# Mutating a nanobody against an Aeromonas deaminase

The binder covers a surface of 2-iminobutanoate/2-iminopropanoate deaminase from Aeromonas schubertii where a helix lies beside a strand, mixing hydrophobic side chains, charges and exposed backbone. All structures and effects described here come from computation, not experiment.

Target sequence: MVAGGVKEQAEQCLKNIKAIIESVDHVIDDVVKVNVFLKNIEDIDAVNEVYATFFPGGVPARRIVGVSALPKDALVQIDVVVSNAEGTPPQA

Starting nanobody: QVQLVESGGGLVQPGGSLRLSCAASGSLSGMDIVGWYRQAPGEQRESVASMQDDGGTNYADSVKGRFTISRDNAKNTVALQMNSLKPEDTAVYYCHAFRDIGGRSSLYWGQGTQVTVSS

Folding the sequences together gives this model.
Amino acid sequence: MVAGGVKEQAEQCLKNIKAIIESVDHVIDDVVKVNVFLKNIEDIDAVNEVYATFFPGGVPARRIVGVSALPKDALVQIDVVVSNAEGTPPQA
Amino acid sequence: QVQLVESGGGLVQPGGSLRLSCAASGSLSGMDIVGWYRQAPGEQRESVASMQDDGGTNYADSVKGRFTISRDNAKNTVALQMNSLKPEDTAVYYCHAFRDIGGRSSLYWGQGTQVTVSS
């Protein structure tokens, strides 16, 4: 469980995600989808402040999921899908 | 802008039932989440029930099995059926709707409807 409010928890989630992405030779710009699970929907503005520091350009597709509870009493959980960018673009 | 108006609140005895309804001035079909929060005096507002755009539902543990959220797209409403009411369910109940487009979030609230469970 991450101590602190929703901003601190969101920041820790995104830092952890960034580290995992980089450990497999990807960069944050390779994220193509983000799922944000929120216990309290009013926390969305605080989450968005932190979110923008990690995704400052065009944002990936994002889904916000309202939940009644999260593991270990967390306020927010974030997961991502990273592009398997090795797909070949159309060459026609 | 979407305006939300709740109805169906009132005074009820413990063990009784109420059905709350929330009418929207704009289409609810474009919302990612619709649902109900409640706030008792001196407490923080808490989520009671919500429904995602795919129909998935979430309930607070304190209301599971007693409350049911439903949506009527033809009438552009969302409802909360509340059964087996307890004094601790006493609160102002707020309808809400949430939309997120490209990282821009819109959150709409109704004015609230009072539910009082008292002997």
């Amino acid at each position: 469980m991450v101590a602190g409010g929703v901003k601190e928890q969101a920041e820790q989630c995104l830092k952890n995600i960034k580290a995992i992405i980089e450990s497999v030779d990807h960069v944050i710009d390779d994220v193509v989808k983000v799922n944000v699970f929120l216990k309290n929907i009013e926390d969305i503005d605080a989450v968005n402040e932190v979110y923008a520091t990690f995704f400052p350009g065009g944002v990936p597709a994002r889904r916000i999921v309202g939940v009644s509870a999260l593991p270990k009493d967390a306020l927010v959980q974030i997961d991502v899908v990273v592009s398997n960018a090795e797909g070949t673009p159309p060459q026609a | 802008q979407v305006q939300l108006v709740e109805s169906g609140g009132g005074l009820v005895q413990p063990g009784g039932s109420l059905r709350l309804s929330c009418a929207a001035s704009g289409s609810l079909s474009g919302m990612d989440i619709v649902g109900w929060y409640r706030q008792a005096p001196g407490e923080q507002r808490e989520s009671v029930a919500s429904m995602q755009d795919d129909g998935g539902t979430n309930y607070a543990d304190s209301v599971k099995g007693r409350f049911t959220i439903s949506r009527d797209n033809a009438k552009n409403t969302v409802a909360l059926q509340m059964n087996s009411l307890k004094p601790e369910d006493t609160a102002v109940y707020y309808c809400h709707a949430f939309r997120d487009i490209g990282g821009r979030s819109s959150l709409y609230w109704g004015q609230g409807t009072q539910v009082t469970v008292s002997s």

Numbering is sequential along each chain. Mutated residues always belong to the binder, and each design is built on and compared with the current lead, initially the starting nanobody.

## 1. What do Ser50→Ile and Gly102→Pro do?

Ser50 in CDR2 grazes target Gly66, while Gly102 in CDR3 has no lasting contact.

Prediction: The design ranks lower, with no reliable binding pose. Branched isoleucine may crowd the strand, or proline may restrict the loop.

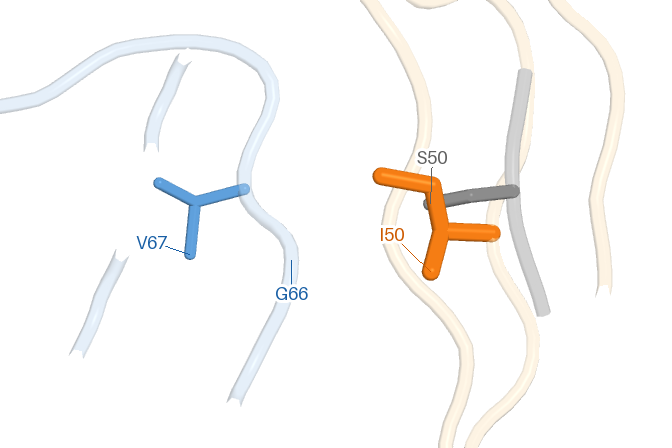
Ser50→Ile near target Gly66 and Val67, with the old side chain gray, the new one orange and target residues blue. In every panel, a dashed line is a polar contact in that particular model; the description keeps to bonds found in a majority of the models.

## 2. How do Gln52→Asn and Thr57→Gln fare?

In CDR2, Gln52 hydrogen-bonds to the backbone of target Ile64 and Gly66 and rests against Val65. Thr57 makes no consistent contact.

Prediction: The pair is computed to be favorable and becomes the current lead. Asn52 bonds to and packs against Gly66, while Gln57 stays uninvolved. Binder Asn58 gains packing on target Ser68, and binder Ser105 a hydrogen bond to target Arg62, although Ile33, Tyr59 and Ser105 of the binder each lose a contact. The shorter amide may fit the strand better, but its effect is not isolated.

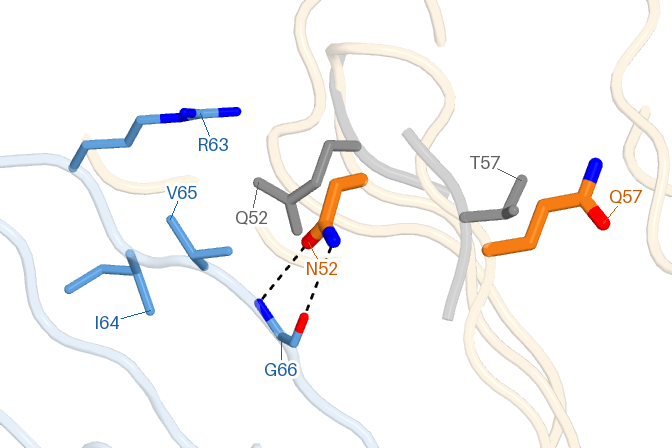
Gln52→Asn and Thr57→Gln with target Arg63 through Gly66.

## 3. What follows from Asp54→Ser and Gly102→Leu?

Asp54 in CDR2 forms a salt bridge with target Arg63, and Gly102 now brushes target Gly58.

Prediction: The design falls far behind, without a dependable pose. Serine cannot balance the arginine's charge, and leucine may burden a flexible loop.

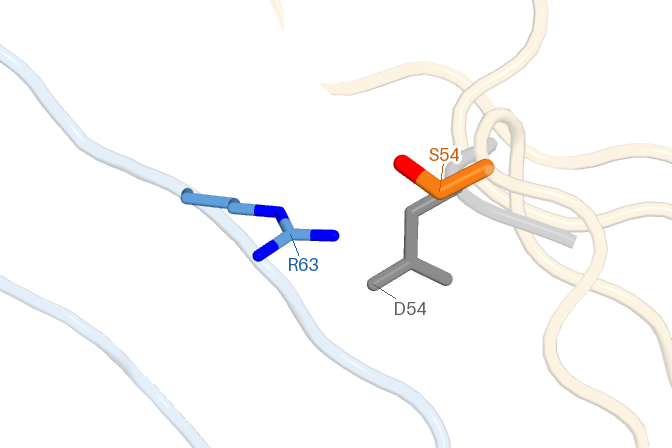
Asp54→Ser beside target Arg63, overlaid on the earlier design's pose.

## 4. What about Asn52→Arg with Tyr59→Phe?

Asn52 bonds to the backbone of target Gly66. Tyr59, also in CDR2, lightly touches target Ser68.

Prediction: These mutations are predicted to destabilize the complex greatly, and no clear pose emerges. Arginine may be too long here, and it brings positive charge near target Arg63.

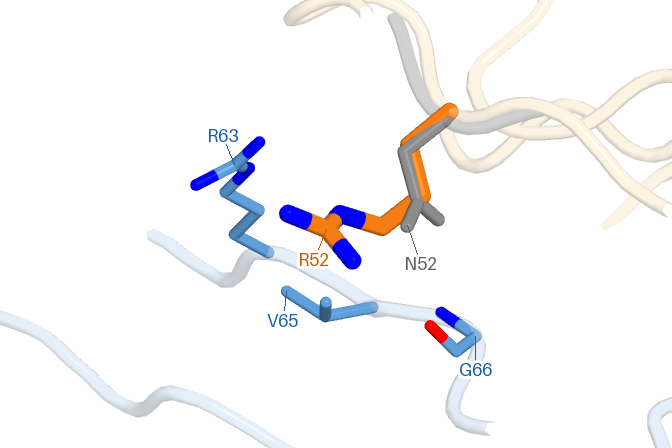
Asn52→Arg near target Arg63, Val65 and Gly66, placed on the earlier design's pose.

## 5. How does Asp53→Gly combine with Asp100→Ser?

Asp53 in CDR2 pairs with target Arg63. Asp100 in CDR3 pairs with target Arg62 and lies against Ile64.

Prediction: The combination ranks far lower, and its placement is uncertain. Removing a negative partner from each arginine is the likely cost.

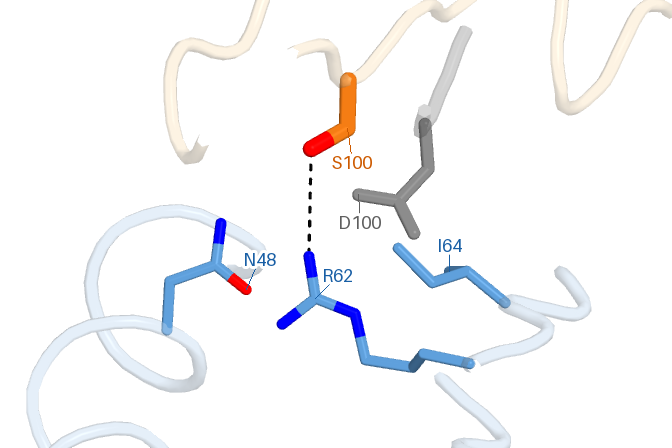
Asp100→Ser with target Asn48, Arg62 and Ile64.

## 6. What happens with Asp32→Glu and Asp100→Tyr?

Asp32 in CDR1 just reaches target Ile64, while Asp100 bridges to target Arg62.

Prediction: The change is computed to be strongly unfavorable, with no trustworthy pose. Glutamate preserves the charge at 32, so suspicion falls on neutral tyrosine at 100.

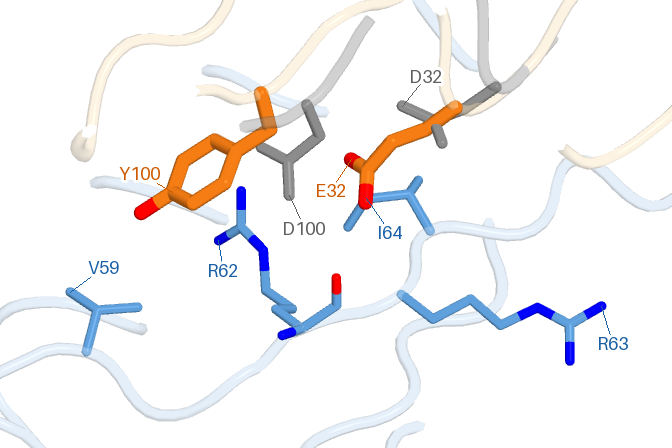
Asp100→Tyr and Asp32→Glu near target Arg62, Arg63 and Ile64.

## 7. Where do Asp53→Phe and Asn58→Tyr take the design?

Asp53 binds target Arg63 by charge. Asn58 in CDR2 hydrogen-bonds to the backbone of target Gly66 and contacts Val67 and Ser68.

Prediction: It comes out far behind. Phe53 finds no steady partner, and Tyr58 packs against target Val65 and Val67 without the hydrogen bond. Binder Ile33 gains packing and binder Tyr59 a backbone bond, while binder Asn52 loses its packing. The gains apparently cannot repay the lost polar interactions.

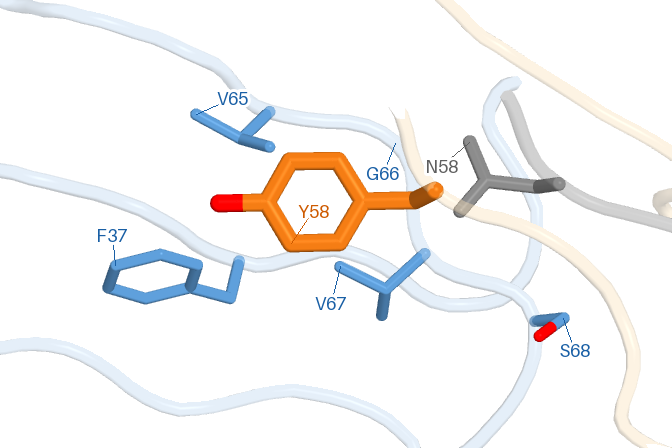
Asn58→Tyr with target Phe37 and Val65 through Ser68.

## 8. What is the effect of Asp54→Ser and Gly103→Ser?

Asp54 pairs with target Arg63, and Gly103 in CDR3 skims target Asn48 and Arg62.

Prediction: The pair is predicted to be highly deleterious, leaving the pose unresolved. Ser54 has now fared poorly with two different partners, which points toward the missing charge.

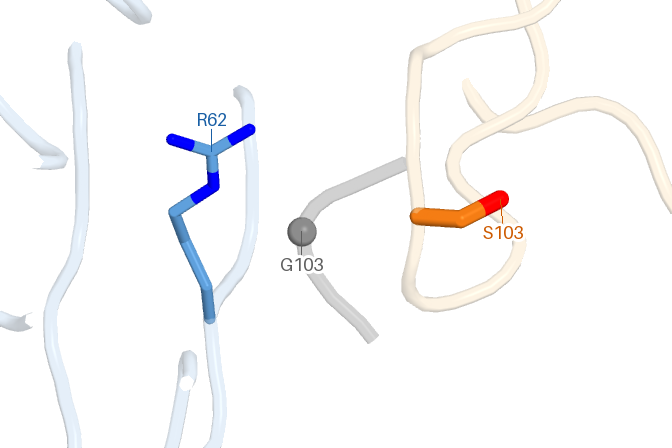
Gly103→Ser beside target Arg62, superimposed on the earlier design's pose.

## 9. How do Asp100→Ser and Gly102→Ser compare?

Asp100 engages target Arg62 and Ile64, whereas Gly102 has only a glancing contact with target Gly58.

Prediction: The design ranks far below the current lead and has no convincing pose. A hydroxyl at 100 is probably a poor substitute for a carboxylate, though losing glycine could also matter.

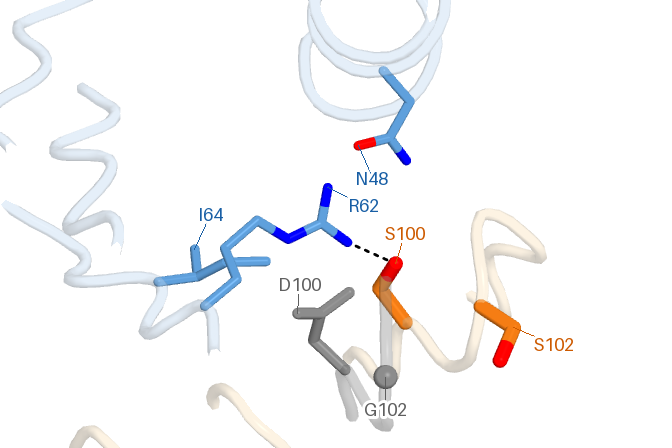
Asp100→Ser and Gly102→Ser with target Asn48, Arg62 and Ile64.

## 10. What comes of Asp53→Asn and Phe98→Arg?

Asp53 pairs with target Arg63. Phe98 in CDR3 nestles against target Ile41, Ile44 and Ile64, spanning helix and strand.

Prediction: A large destabilization is predicted, with no settled pose. Asparagine keeps aspartate's shape without its charge, and arginine is likely ill suited to a pocket of isoleucines.

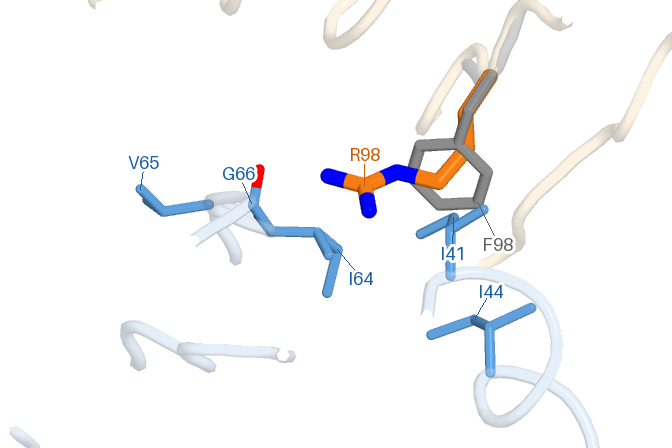
Phe98→Arg among target Ile41, Ile44 and Ile64, laid over the earlier design's pose.

## 11. What do Asp54→Ile and Asp100→Asn bring?

These aspartates form salt bridges with target Arg63 and Arg62, respectively.

Prediction: The result is computed to be very unfavorable, and the binder cannot be placed reliably. Both replacements are neutral, which probably weakens attraction to the arginines.

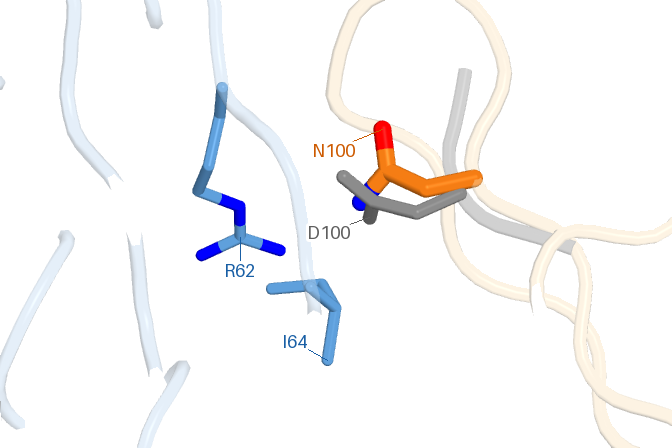
Asp100→Asn near target Arg62 and Ile64, shown on the earlier design's pose.

## 12. How does Phe98→Glu fare with Leu107→Phe?

Phe98 sits among the three target isoleucines, and Leu107 in CDR3 leans on target Ile41 and Glu42.

Prediction: This design trails by a wide margin, lacking a credible pose. Like arginine, glutamate at 98 would be costly to bury in a hydrophobic site. The rigid ring at 107 may add to the problem.

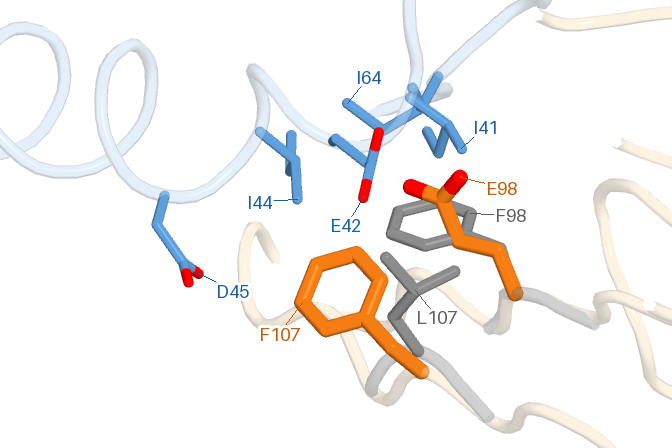
Leu107→Phe and Phe98→Glu near target Ile41, Glu42, Ile44 and Ile64, overlaid on the earlier design's pose.

## 13. What results from Asn52→Glu and Asp54→Glu?

Asn52 bonds to the backbone of target Gly66, and Asp54 pairs with target Arg63.

Prediction: The mutations are predicted to be strongly deleterious, and the pose is doubtful. Position 54 stays acidic, so either its length matters too or Glu52, unable to donate a side-chain hydrogen bond, fits the strand poorly.

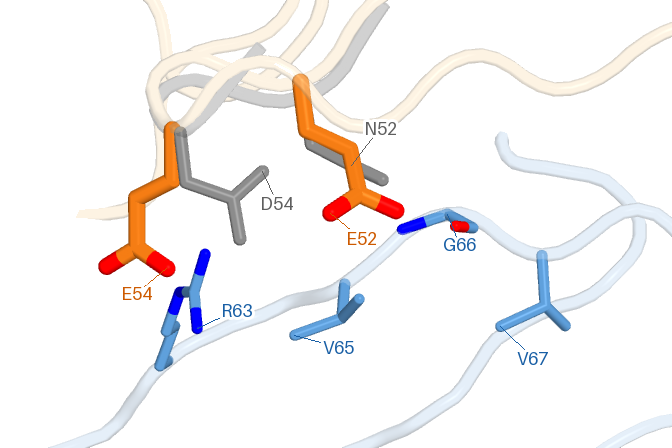
Asn52→Glu and Asp54→Glu near target Arg63 and Val65 through Val67, placed on the earlier design's pose.

## 14. What about Ile33→Pro and Ser105→Thr?

Ile33 in CDR1 lightly touches target Ile41 and Ile64 through Gly66. Ser105 in CDR3 hydrogen-bonds to target Asn48 and Arg62.

Prediction: The pair ranks much lower, with no firm pose. Proline may distort CDR1, or threonine's extra methyl may misalign the hydroxyl.

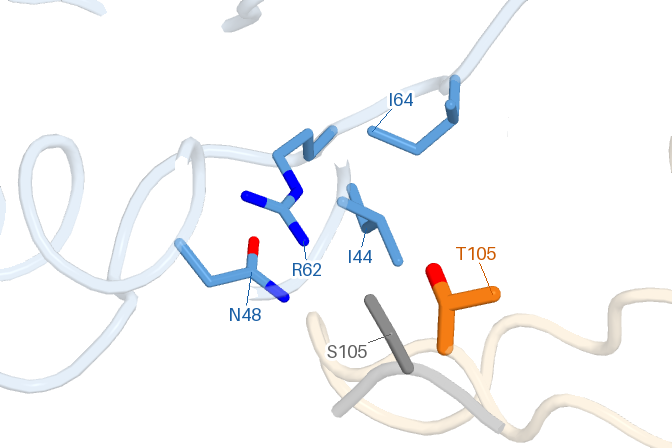
Ser105→Thr with target Ile44, Asn48, Arg62 and Ile64, superimposed on the earlier design's pose.

## 15. What happens with Asp100→Trp and Gly103→Asp?

Asp100 bridges to target Arg62, which Gly103 only grazes.

Prediction: The design comes out far behind, and no pose is well supported. An acid at 103 apparently cannot stand in for the one at 100, at least alongside bulky tryptophan.

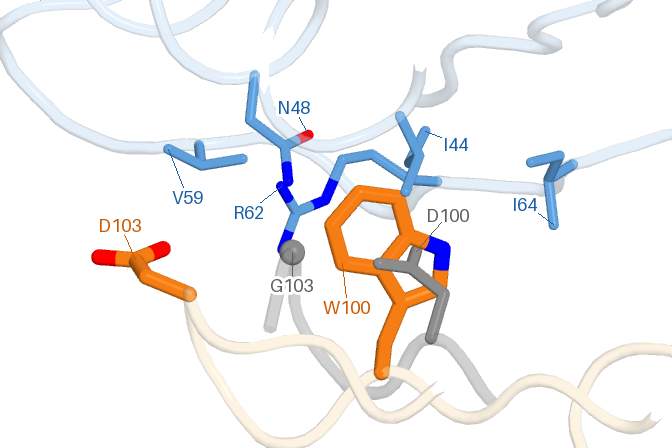
Asp100→Trp and Gly103→Asp near target Asn48, Arg62 and Ile64.

## 16. How do Ile33→Asn and Asp100→Thr perform?

Ile33 sits at the edge of target Ile41 and Ile64, and Asp100 pairs with target Arg62.

Prediction: They are computed to be highly unfavorable, giving no dependable pose. Threonine gives up the salt bridge, while asparagine may be too polar for the hydrophobic patch.

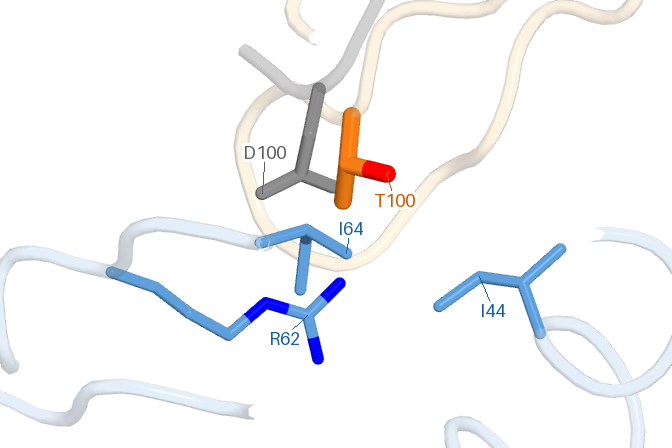
Asp100→Thr near target Ile44, Arg62 and Ile64, shown on the earlier design's pose.

## 17. What follows from His96→Phe and Leu107→Met?

In CDR3, His96 makes slight contact with target Ile41, while Leu107 rests on target Ile41 and Glu42.

Prediction: The pair is predicted to stabilize the complex and is carried forward as the current lead. Phe96 packs against Ile41, and Met107 keeps both of leucine's contacts. Binder Ile33 now packs on target Ile41 and Ile64, while binder Tyr37 trades packing on Ile41 for a hydrogen bond to the backbone of Glu42. A nonpolar ring and a flexible methionine may enclose Ile41 better, though their contributions cannot be separated.

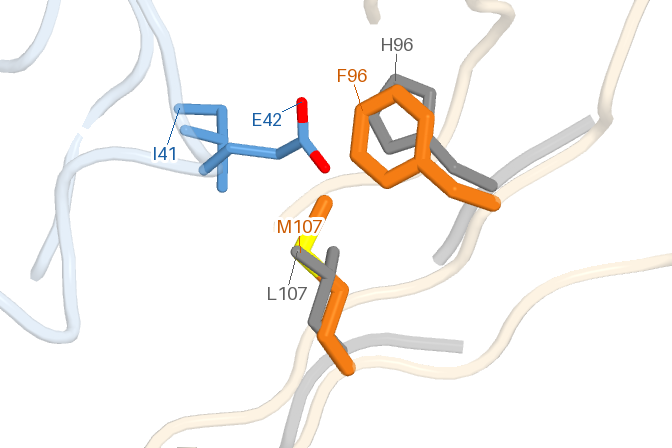
Leu107→Met and His96→Phe beside target Ile41 and Glu42.

## 18. What do Asp54→Tyr and Asp100→Tyr do?

Asp54 and Asp100 still pair with target Arg63 and Arg62, respectively.

Prediction: The design ranks far lower, with its pose undetermined. Aromatic rings can stack on arginine, but here they seem unable to replace the salt bridges.

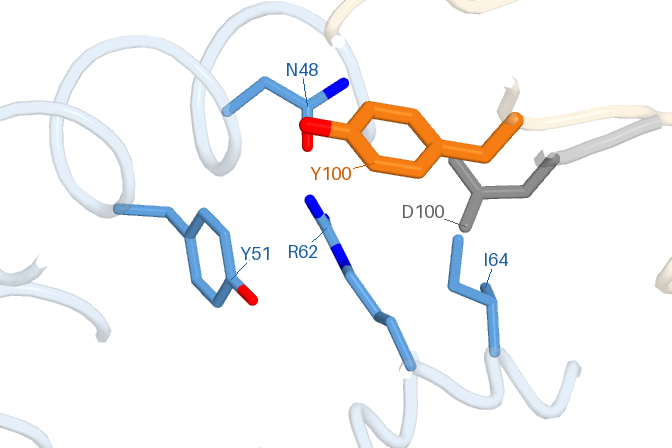
Asp100→Tyr with target Asn48, Tyr51, Arg62 and Ile64.

## What does this target want from a binder?

Design 17 is the best overall, carrying Gln52→Asn, Thr57→Gln, His96→Phe and Leu107→Met. It ranks far above the starting nanobody, and its predicted interface is moderately confident.

Final nanobody: QVQLVESGGGLVQPGGSLRLSCAASGSLSGMDIVGWYRQAPGEQRESVASMNDDGGQNYADSVKGRFTISRDNAKNTVALQMNSLKPEDTAVYYCFAFRDIGGRSSMYWGQGTQVTVSS

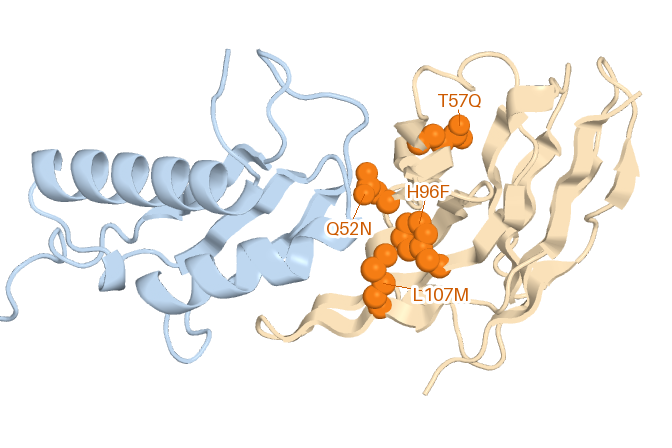
The final complex, with the target pale blue, the binder pale orange and side chains that differ from the start as orange spheres.

The predictions favor aspartates at binder positions 53 and 54 facing target Arg63, and at 100 facing target Arg62. Every design that replaced one ranked far lower, although mutations always came in pairs.

They also favor nonpolar cover for target Ile41, Ile44 and Ile64, supplied by binder Phe98 with Ile33, Phe96 and Met107. Small polar side chains suit the surrounding surface: binder Asn52 and Asn58 bond to the backbone of target Gly66, and binder Ser105 to target Asn48 and Arg62. In the binder's framework, Tyr37, Arg45 and Trp109 engage target Glu42, but were never varied.

The predictions argue against removing the three aspartates, burying a charge at 98 or placing a long charged residue at 52. With less certainty, they also discourage replacing binder Ile33 or the CDR3 glycines.